# Reading a nanobody interface on a carph-isopro domain protein

The surface this nanobody covers is a patch of helix and neighboring loop, where exposed hydrophobic side chains lie among a few polar and charged ones. It belongs to a carph-isopro domain-containing protein from Phenylobacterium. Nothing here has been assayed: the structures and all effects on binding are a model's predictions.

Target sequence: MTTVRQIISRCGGNRVVAEWLGLDRSAVQRWGIGNRVPAKHWAALIQEAGKRGVVVTVDELLPPGVPLKPAKPSSPSKQEAA

Starting nanobody: EVQLVESGGGLVRAGGSLRLSCAASLRGFSFSRSVFGWFRQDPGKEREFVAAIEGRLDITSYPDSVKGRFTISKDNARNAVYLQMNNLKPEDTAVYYCAVGRVFSWKAERYDYWGQGTQVTVSS

Folding the sequences together gives this model.
Amino acid sequence: MTTVRQIISRCGGNRVVAEWLGLDRSAVQRWGIGNRVPAKHWAALIQEAGKRGVVVTVDELLPPGVPLKPAKPSSPSKQEAA
Amino acid sequence: EVQLVESGGGLVRAGGSLRLSCAASLRGFSFSRSVFGWFRQDPGKEREFVAAIEGRLDITSYPDSVKGRFTISKDNARNAVYLQMNNLKPEDTAVYYCAVGRVFSWKAERYDYWGQGTQVTVSS
């Protein structure tokens, strides 16, 4: 089971992640302390890490015991008729 | 067994548009949980990352060379992935490959299965 501190370390530390996301370093530090990345930051974190060959998965970002919901109607499959 | 079949390539004049399709047959493999990518390759060169989509959050990513011109999308109901290519340039000429893997990455080695490729040729 991967902790948020381990994810941040894999990415290069609090300062690096904060720079990627345009956040204060202390905000990222609080993620490690609380072992939670706010969901609004998941997409950007995964994208910025992936650009640099760093793997961050959705499953690693999920809070313990909270299942990932299926893709929502905003996905192309439901909106394709437009 | 996993099969990916690209289509939609062809010859187009600079400034034109093409839409590539990738039909996925993913026996025992979840289409909605998979990460899909498009790569392109000139003869004698390594494959270049073009686009990726992470299926559960619909996270998309593009290198600067195509950002704003290319759009990756997917259709979970049809098990298909698309690459809309607008404002094409001669330097976009390449064989385009669809790929699938389990993790979001720009690195080709992170993708487990590959299609046969489809040729895109952009005339100046």

Numbering runs sequentially along each chain, with no antibody scheme. At the start, the nanobody's CDR2 loop lies against target W42, A43, I46, Q47, V58, D59 and L68. CDR3 shares I46 and Q47 and extends over G50, K51, G53 and V55. Each step mutates the nanobody and is compared with the baseline, the best design so far.

## The contact faces of CDR3 and CDR2

What does W106Y do in CDR3? It is predicted to weaken binding. The tryptophan rests on target G50 and K51 and makes a backbone-to-backbone hydrogen bond with G50, whereas the tyrosine variant cannot be placed with confidence. Glycine leaves a flat spot on a helix, which a broad indole may cover better than a single ring.

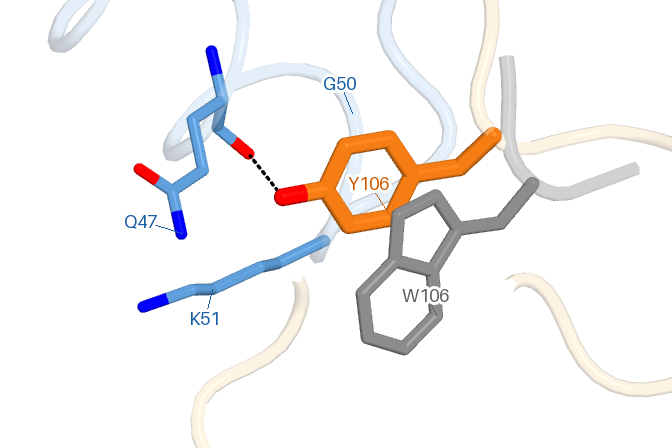
W106Y beside target Q47, G50 and K51, with the old side chain gray, the new one orange and target residues blue. Dashes in these pictures mark polar contacts in a single prediction; the text follows the consensus of the predictions, so the two can differ.

How does L57F fare in CDR2? This variant is inferior by the score. Leucine nestles against target W42 and V58, but with phenylalanine no reliable pose emerges. Both are hydrophobic, so the likely difficulty is the size and rigid shape of the ring.

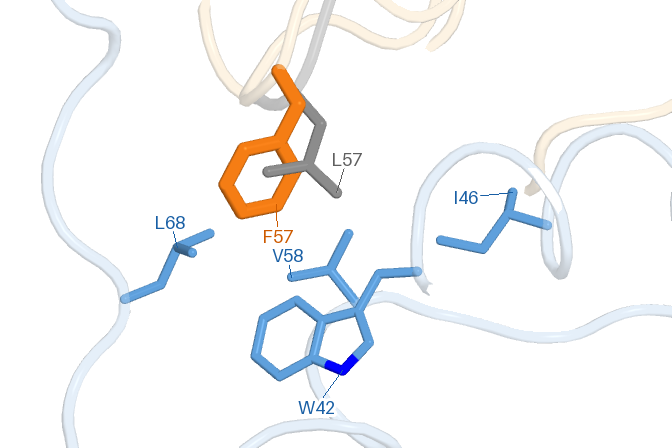
L57F laid onto the earlier design's pose, near target W42, I46, V58 and L68.

Can lysine stand in for arginine in the CDR2 mutation R56K? The calculation disfavors it. Arginine forms a salt bridge with target D59 and leans on L68, while the lysine variant's placement is uncertain. The charge is preserved, which suggests that arginine's reach and flat, hydrogen-bonding tip also matter.

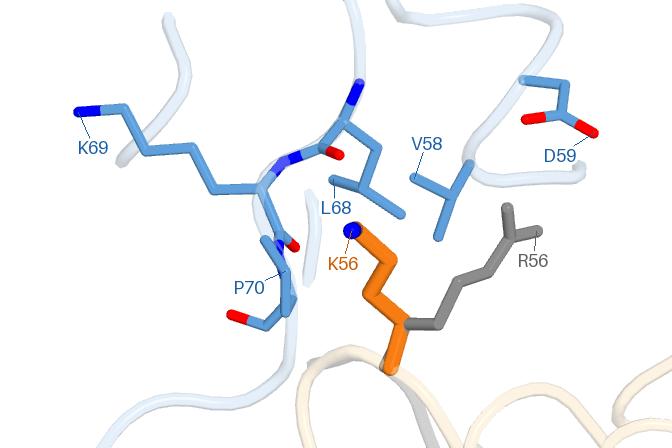
R56K laid onto the earlier design's pose, near target V58, D59, L68, K69 and P70.

What about S61V, farther along CDR2? The variant is predicted to bind more weakly, so the starting design remains the baseline. Serine touches target Q47, and valine leaves the model without a dependable pose. A branched, nonpolar group may be a poor neighbor for the glutamine's amide.

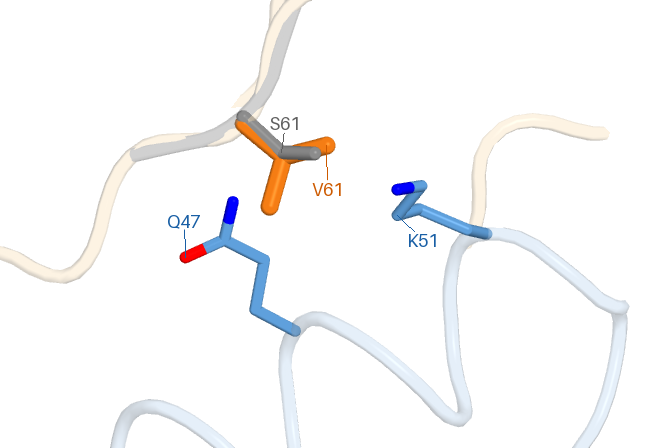
S61V laid onto the earlier design's pose, near target Q47 and K51.

## Along the target helix and at its acidic flank

What follows from T60N in CDR2? It is predicted to strengthen binding greatly and becomes the baseline. Threonine and asparagine both only graze target Q47, but the pose shifts: nanobody L57 gains contact with target A43, and nanobody S61 hydrogen-bonds to Q47. The benefit seems indirect, perhaps because asparagine lets the loop settle differently.

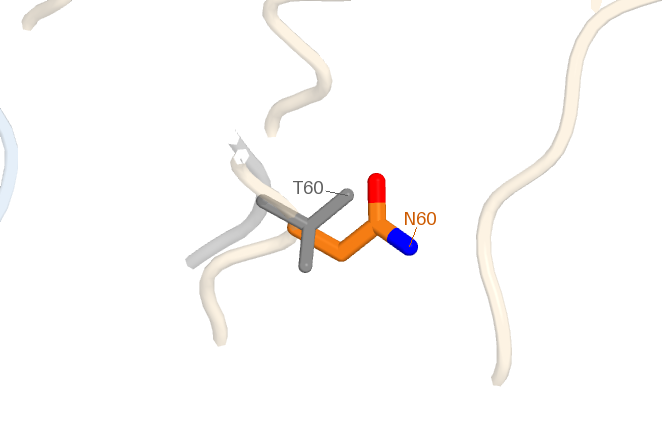
T60N, with no target residue close enough to be drawn.

And F104L, in CDR3? It is superior by the score and is carried forward alongside T60N. Phenylalanine lies across target I46, Q47 and G50, while leucine keeps only I46. As the pose moves, nanobody E54 reaches target V58, L57 trades target A43 for L68, and N60 makes a backbone hydrogen bond to Q47 as S61 loses its hold on that residue. The smaller side chain may let CDR2 seat itself better.

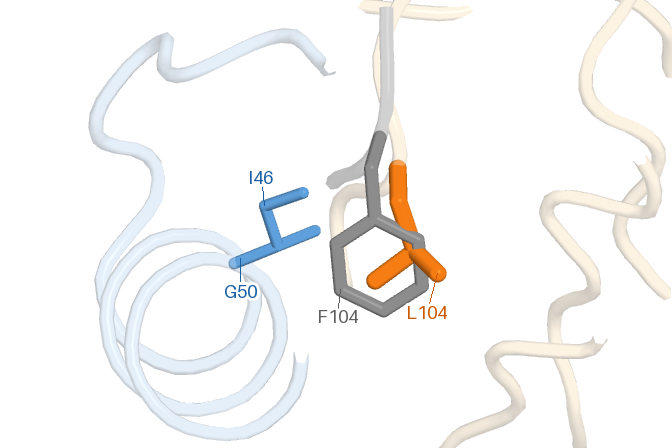
F104L near target I46 and G50, with the old binder laid onto the new pose.

Does one methylene group matter, as in the CDR2 mutation I59V? The variant is predicted to bind far more weakly. Isoleucine fits against target A43, I46 and Q47, and with valine the complex cannot be modelled confidently. The shorter side chain presumably fails to fill the space against the helix.

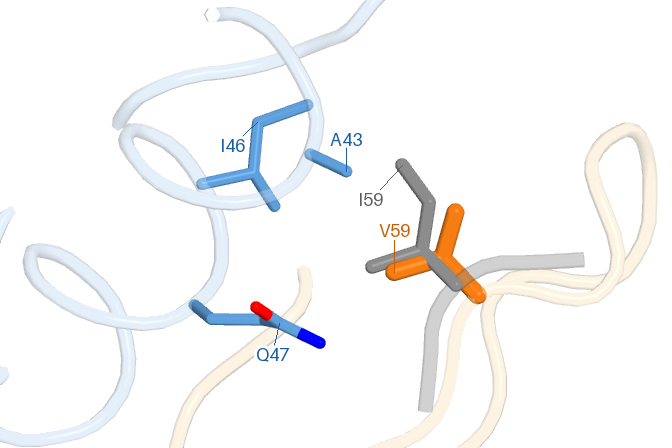
I59V laid onto the earlier design's pose, near target A43, I46 and Q47.

What happens with I59D at the same position? It is strongly disfavored by the calculation, and the baseline keeps isoleucine. Again a convincing pose is lacking. Aspartate is also short, and it would bring a charge against target A43 and I46, where shedding its water is likely to be costly.

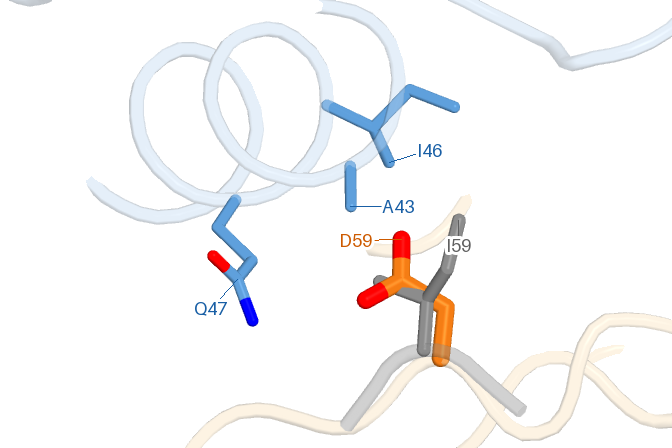
I59D laid onto the earlier design's pose, near target A43, I46 and Q47.

How does R56N compare with the baseline? It is far inferior by the score. The nanobody's arginine by now lies on target V58 as well as L68 and still pairs with D59, whereas the asparagine variant has no trustworthy placement. Asparagine gives up both length and charge. Together with the lysine result, this points to a need for arginine itself.

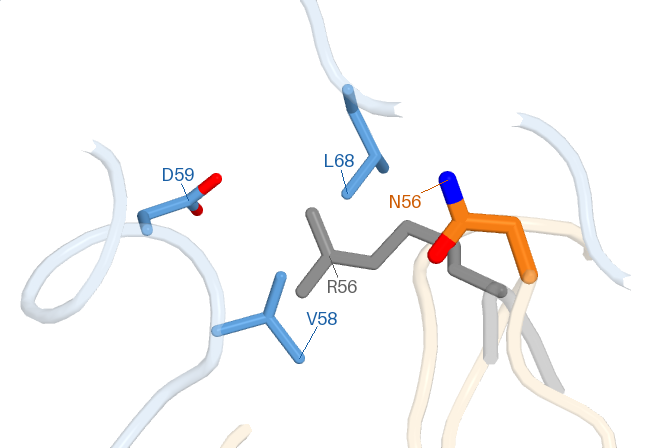
R56N laid onto the earlier design's pose, near target V58, D59 and L68.

## CDR3 between the target's helix and loop

Is charge important in R102Q? The score is essentially unchanged, and the baseline retains arginine. Either side chain merely brushes target T57. Unlike nanobody R56, this arginine has no salt bridge to the target to lose, which probably explains the indifference.

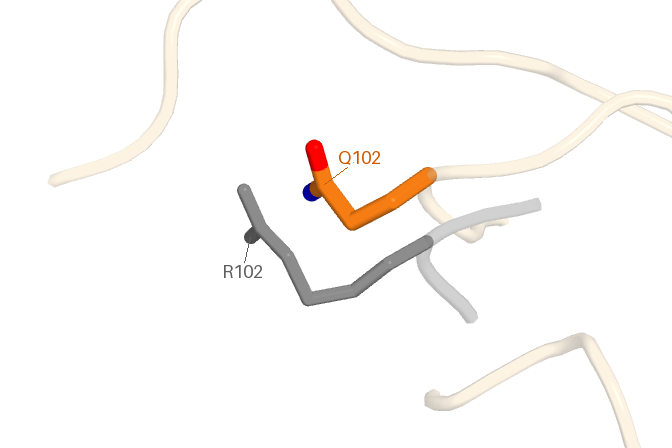
R102Q, with no target residue close enough to be drawn.

What does L104V bring? It is predicted to weaken binding sharply and is set aside. Valine still touches target I46, as leucine does, and in the shifted pose nanobody S61 regains contact with Q47. These contacts do not account for the loss. Possibly leucine has the right reach, with valine too short and phenylalanine somewhat bulky.

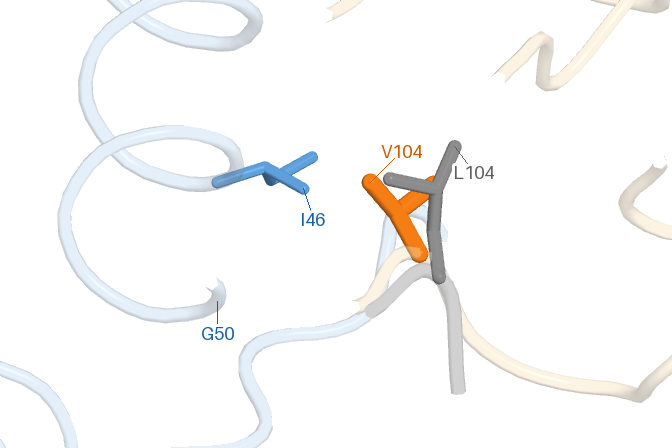
L104V near target I46 and G50.

What if a side chain is removed altogether, with V103G? The calculation favors it, and it joins the baseline. The nanobody's valine presses on target V55, while glycine only skims V55 and T57 in a shifted pose. Less contact is not an obvious gain, but glycine may give CDR3 the room or backbone freedom to sit more comfortably.

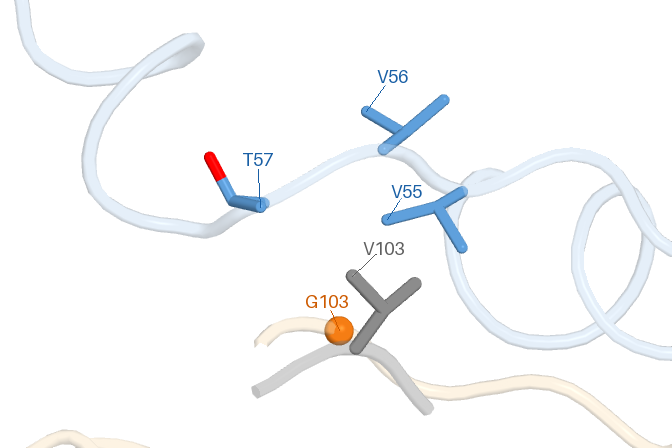
V103G near target V55, V56 and T57.

## Shape and size within the two loops

What is the effect of G55V in the nanobody's CDR2? The variant is predicted to bind more tightly and becomes the baseline. Neither glycine nor valine makes lasting contact with the target, so direct contacts offer no explanation. The pose does shift, and valine might restrain the loop just ahead of nanobody R56 and L57.

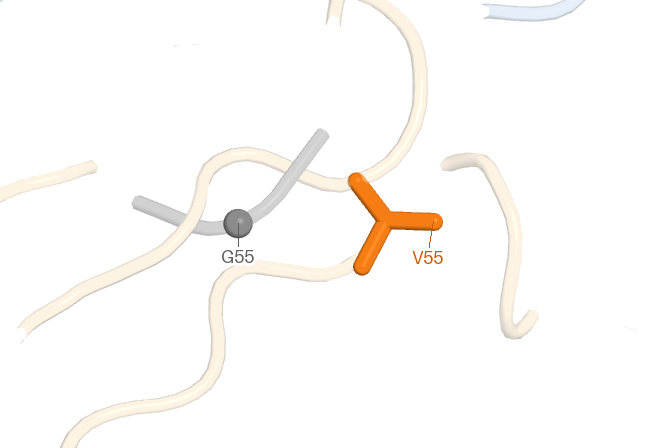
G55V, with no target residue close enough to be drawn.

How is L57W received? It is predicted to weaken binding substantially. The nanobody's leucine now sits among target W42, V58 and L68, and the tryptophan variant finds no secure pose. As with phenylalanine, the likely lesson is that this hydrophobic nook suits a compact aliphatic group better than a ring.

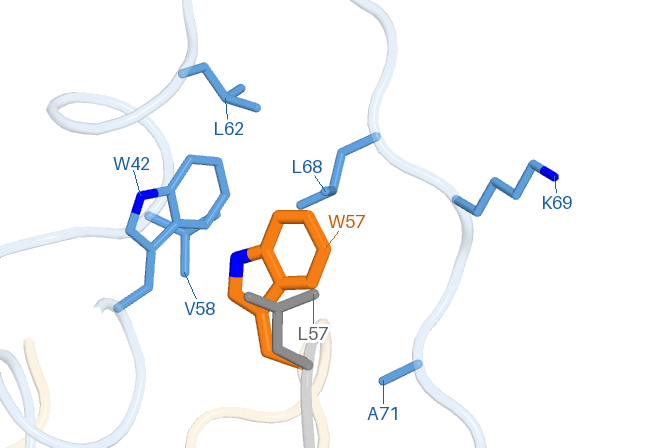
L57W laid onto the earlier design's pose, near target W42, V58, L62, L68, K69 and A71.

What does S105P do to CDR3? The result is far inferior by the score. Serine only lightly touches target G50, G53 and V55, yet with proline the placement becomes uncertain. Proline removes the hydroxyl and the backbone NH and restricts the chain, any of which could disturb the turn between nanobody L104 and W106.

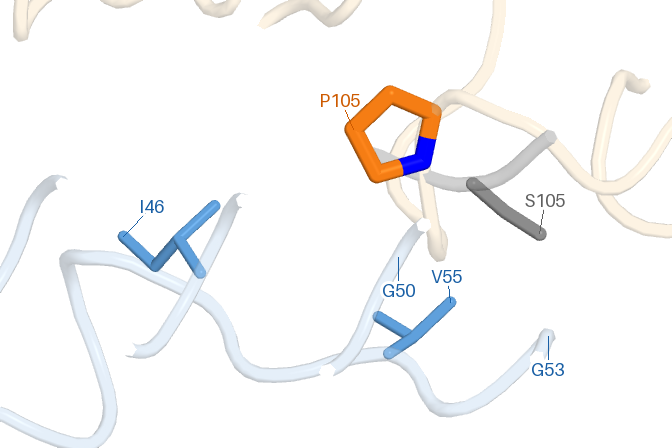
S105P laid onto the earlier design's pose, near target I46, G50, G53 and V55.

Where does G103W leave the design? It is predicted to bind much more weakly. Glycine passes lightly over target V55 and T57, and tryptophan yields no credible pose. The order of glycine, then valine, then tryptophan is consistent with a position that has little room to spare.

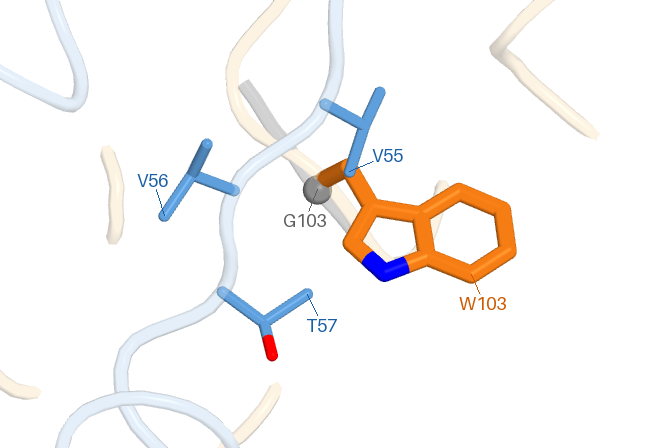
G103W laid onto the earlier design's pose, near target V55, V56 and T57.

How does L104Q rank? The calculation disfavors it heavily. Leucine's nonpolar contact with target I46 gives way to a complex the model cannot settle on. Glutamine has enough length, but its amide is a poor partner for isoleucine, so this position seems to need hydrophobic character as well as the right shape.

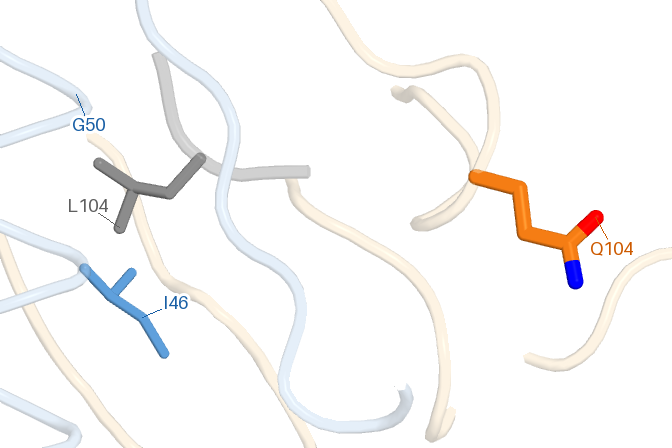
L104Q laid onto the earlier design's pose, near target I46 and G50.

What about S105A, which removes only a hydroxyl? It is predicted to weaken binding markedly, and serine stays. The pose becomes unreliable, which serine's glancing contacts with target G50, G53 and V55 hardly explain. Since alanine and proline both lack the hydroxyl, that group may help hold CDR3 in shape.

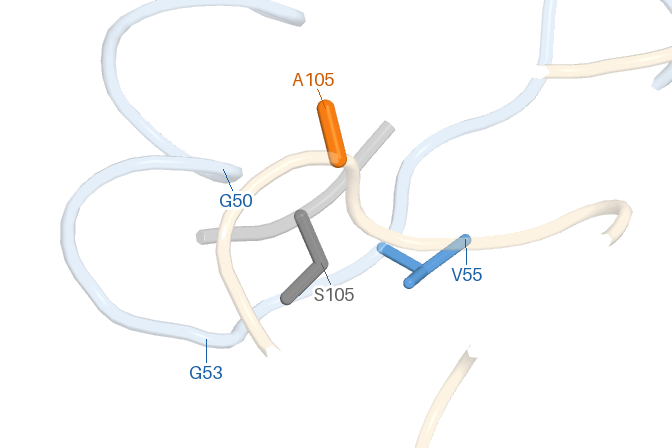
S105A laid onto the earlier design's pose, near target G50, G53 and V55.

How does V55F in the nanobody's CDR2 turn out? It is inferior by the score, so the baseline keeps valine. Neither residue holds a steady contact with the target. Elsewhere, nanobody I59 picks up target I46, but E54 loses target V58 and N60 loses its backbone hydrogen bond to Q47. Valine may shape the loop well, with glycine too loose and phenylalanine too large.

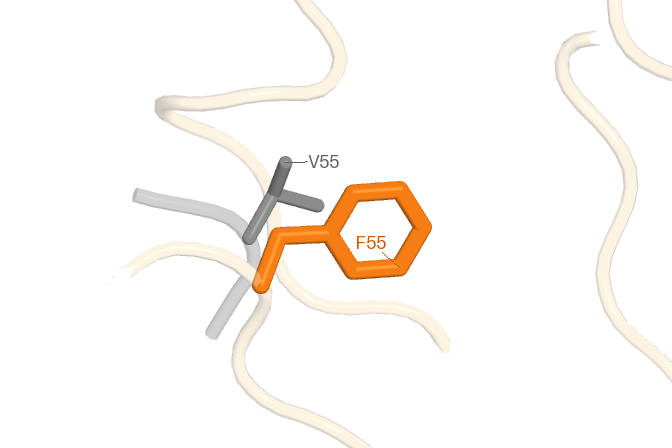
V55F, with no target residue close enough to be drawn.

## The assembled interface

The best design carries G55V+T60N+V103G+F104L. It is predicted to bind far more tightly than the starting nanobody, and its interface is modelled with confidence.

Final nanobody: EVQLVESGGGLVRAGGSLRLSCAASLRGFSFSRSVFGWFRQDPGKEREFVAAIEVRLDINSYPDSVKGRFTISKDNARNAVYLQMNNLKPEDTAVYYCAVGRGLSWKAERYDYWGQGTQVTVSS

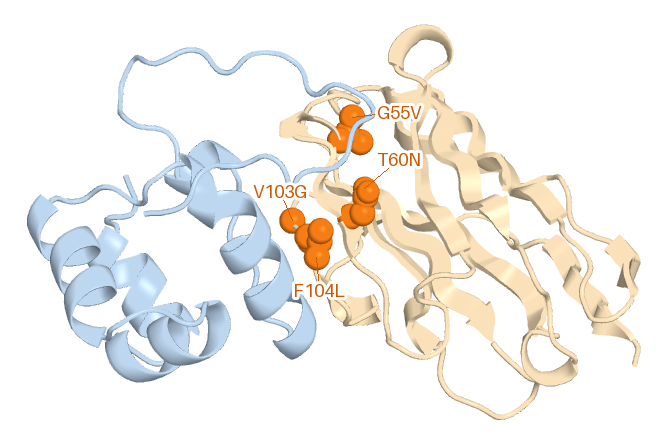
The whole final complex, with the target pale blue, the binder pale orange and the side chains that differ from the start as orange spheres.

What, then, does this target want? At target D59, the predictions favor arginine: nanobody R56 forms a salt bridge there while lying on V58 and L68, and R33 of CDR1 adds another. The hydrophobic patch of target W42, V58 and L68 is best met by leucine at nanobody position 57, with E54 also touching V58.

Along the target helix, the predictions favor nanobody I59 against A43 and Q47, N60 with its backbone hydrogen bond to Q47, L104 against I46, and W106 over G50 and K51. In the adjoining target loop, nanobody K107 rests on G53, and R110 hydrogen-bonds to the G53 backbone and lies against V55, though neither of these nanobody residues is mutated here.

Nanobody positions with little direct contact matter too. The predictions favor valine at 55, glycine at 103 and serine at 105, while 102 accepts arginine or glutamine. They argue against aromatic rings at 55, 57 and 103, shorter or polar replacements at 59 and 104, lysine or asparagine at 56, valine at 61, alanine or proline at 105, and tyrosine at 106. Overall, they favor closely fitting side chains on well-shaped loops over added bulk.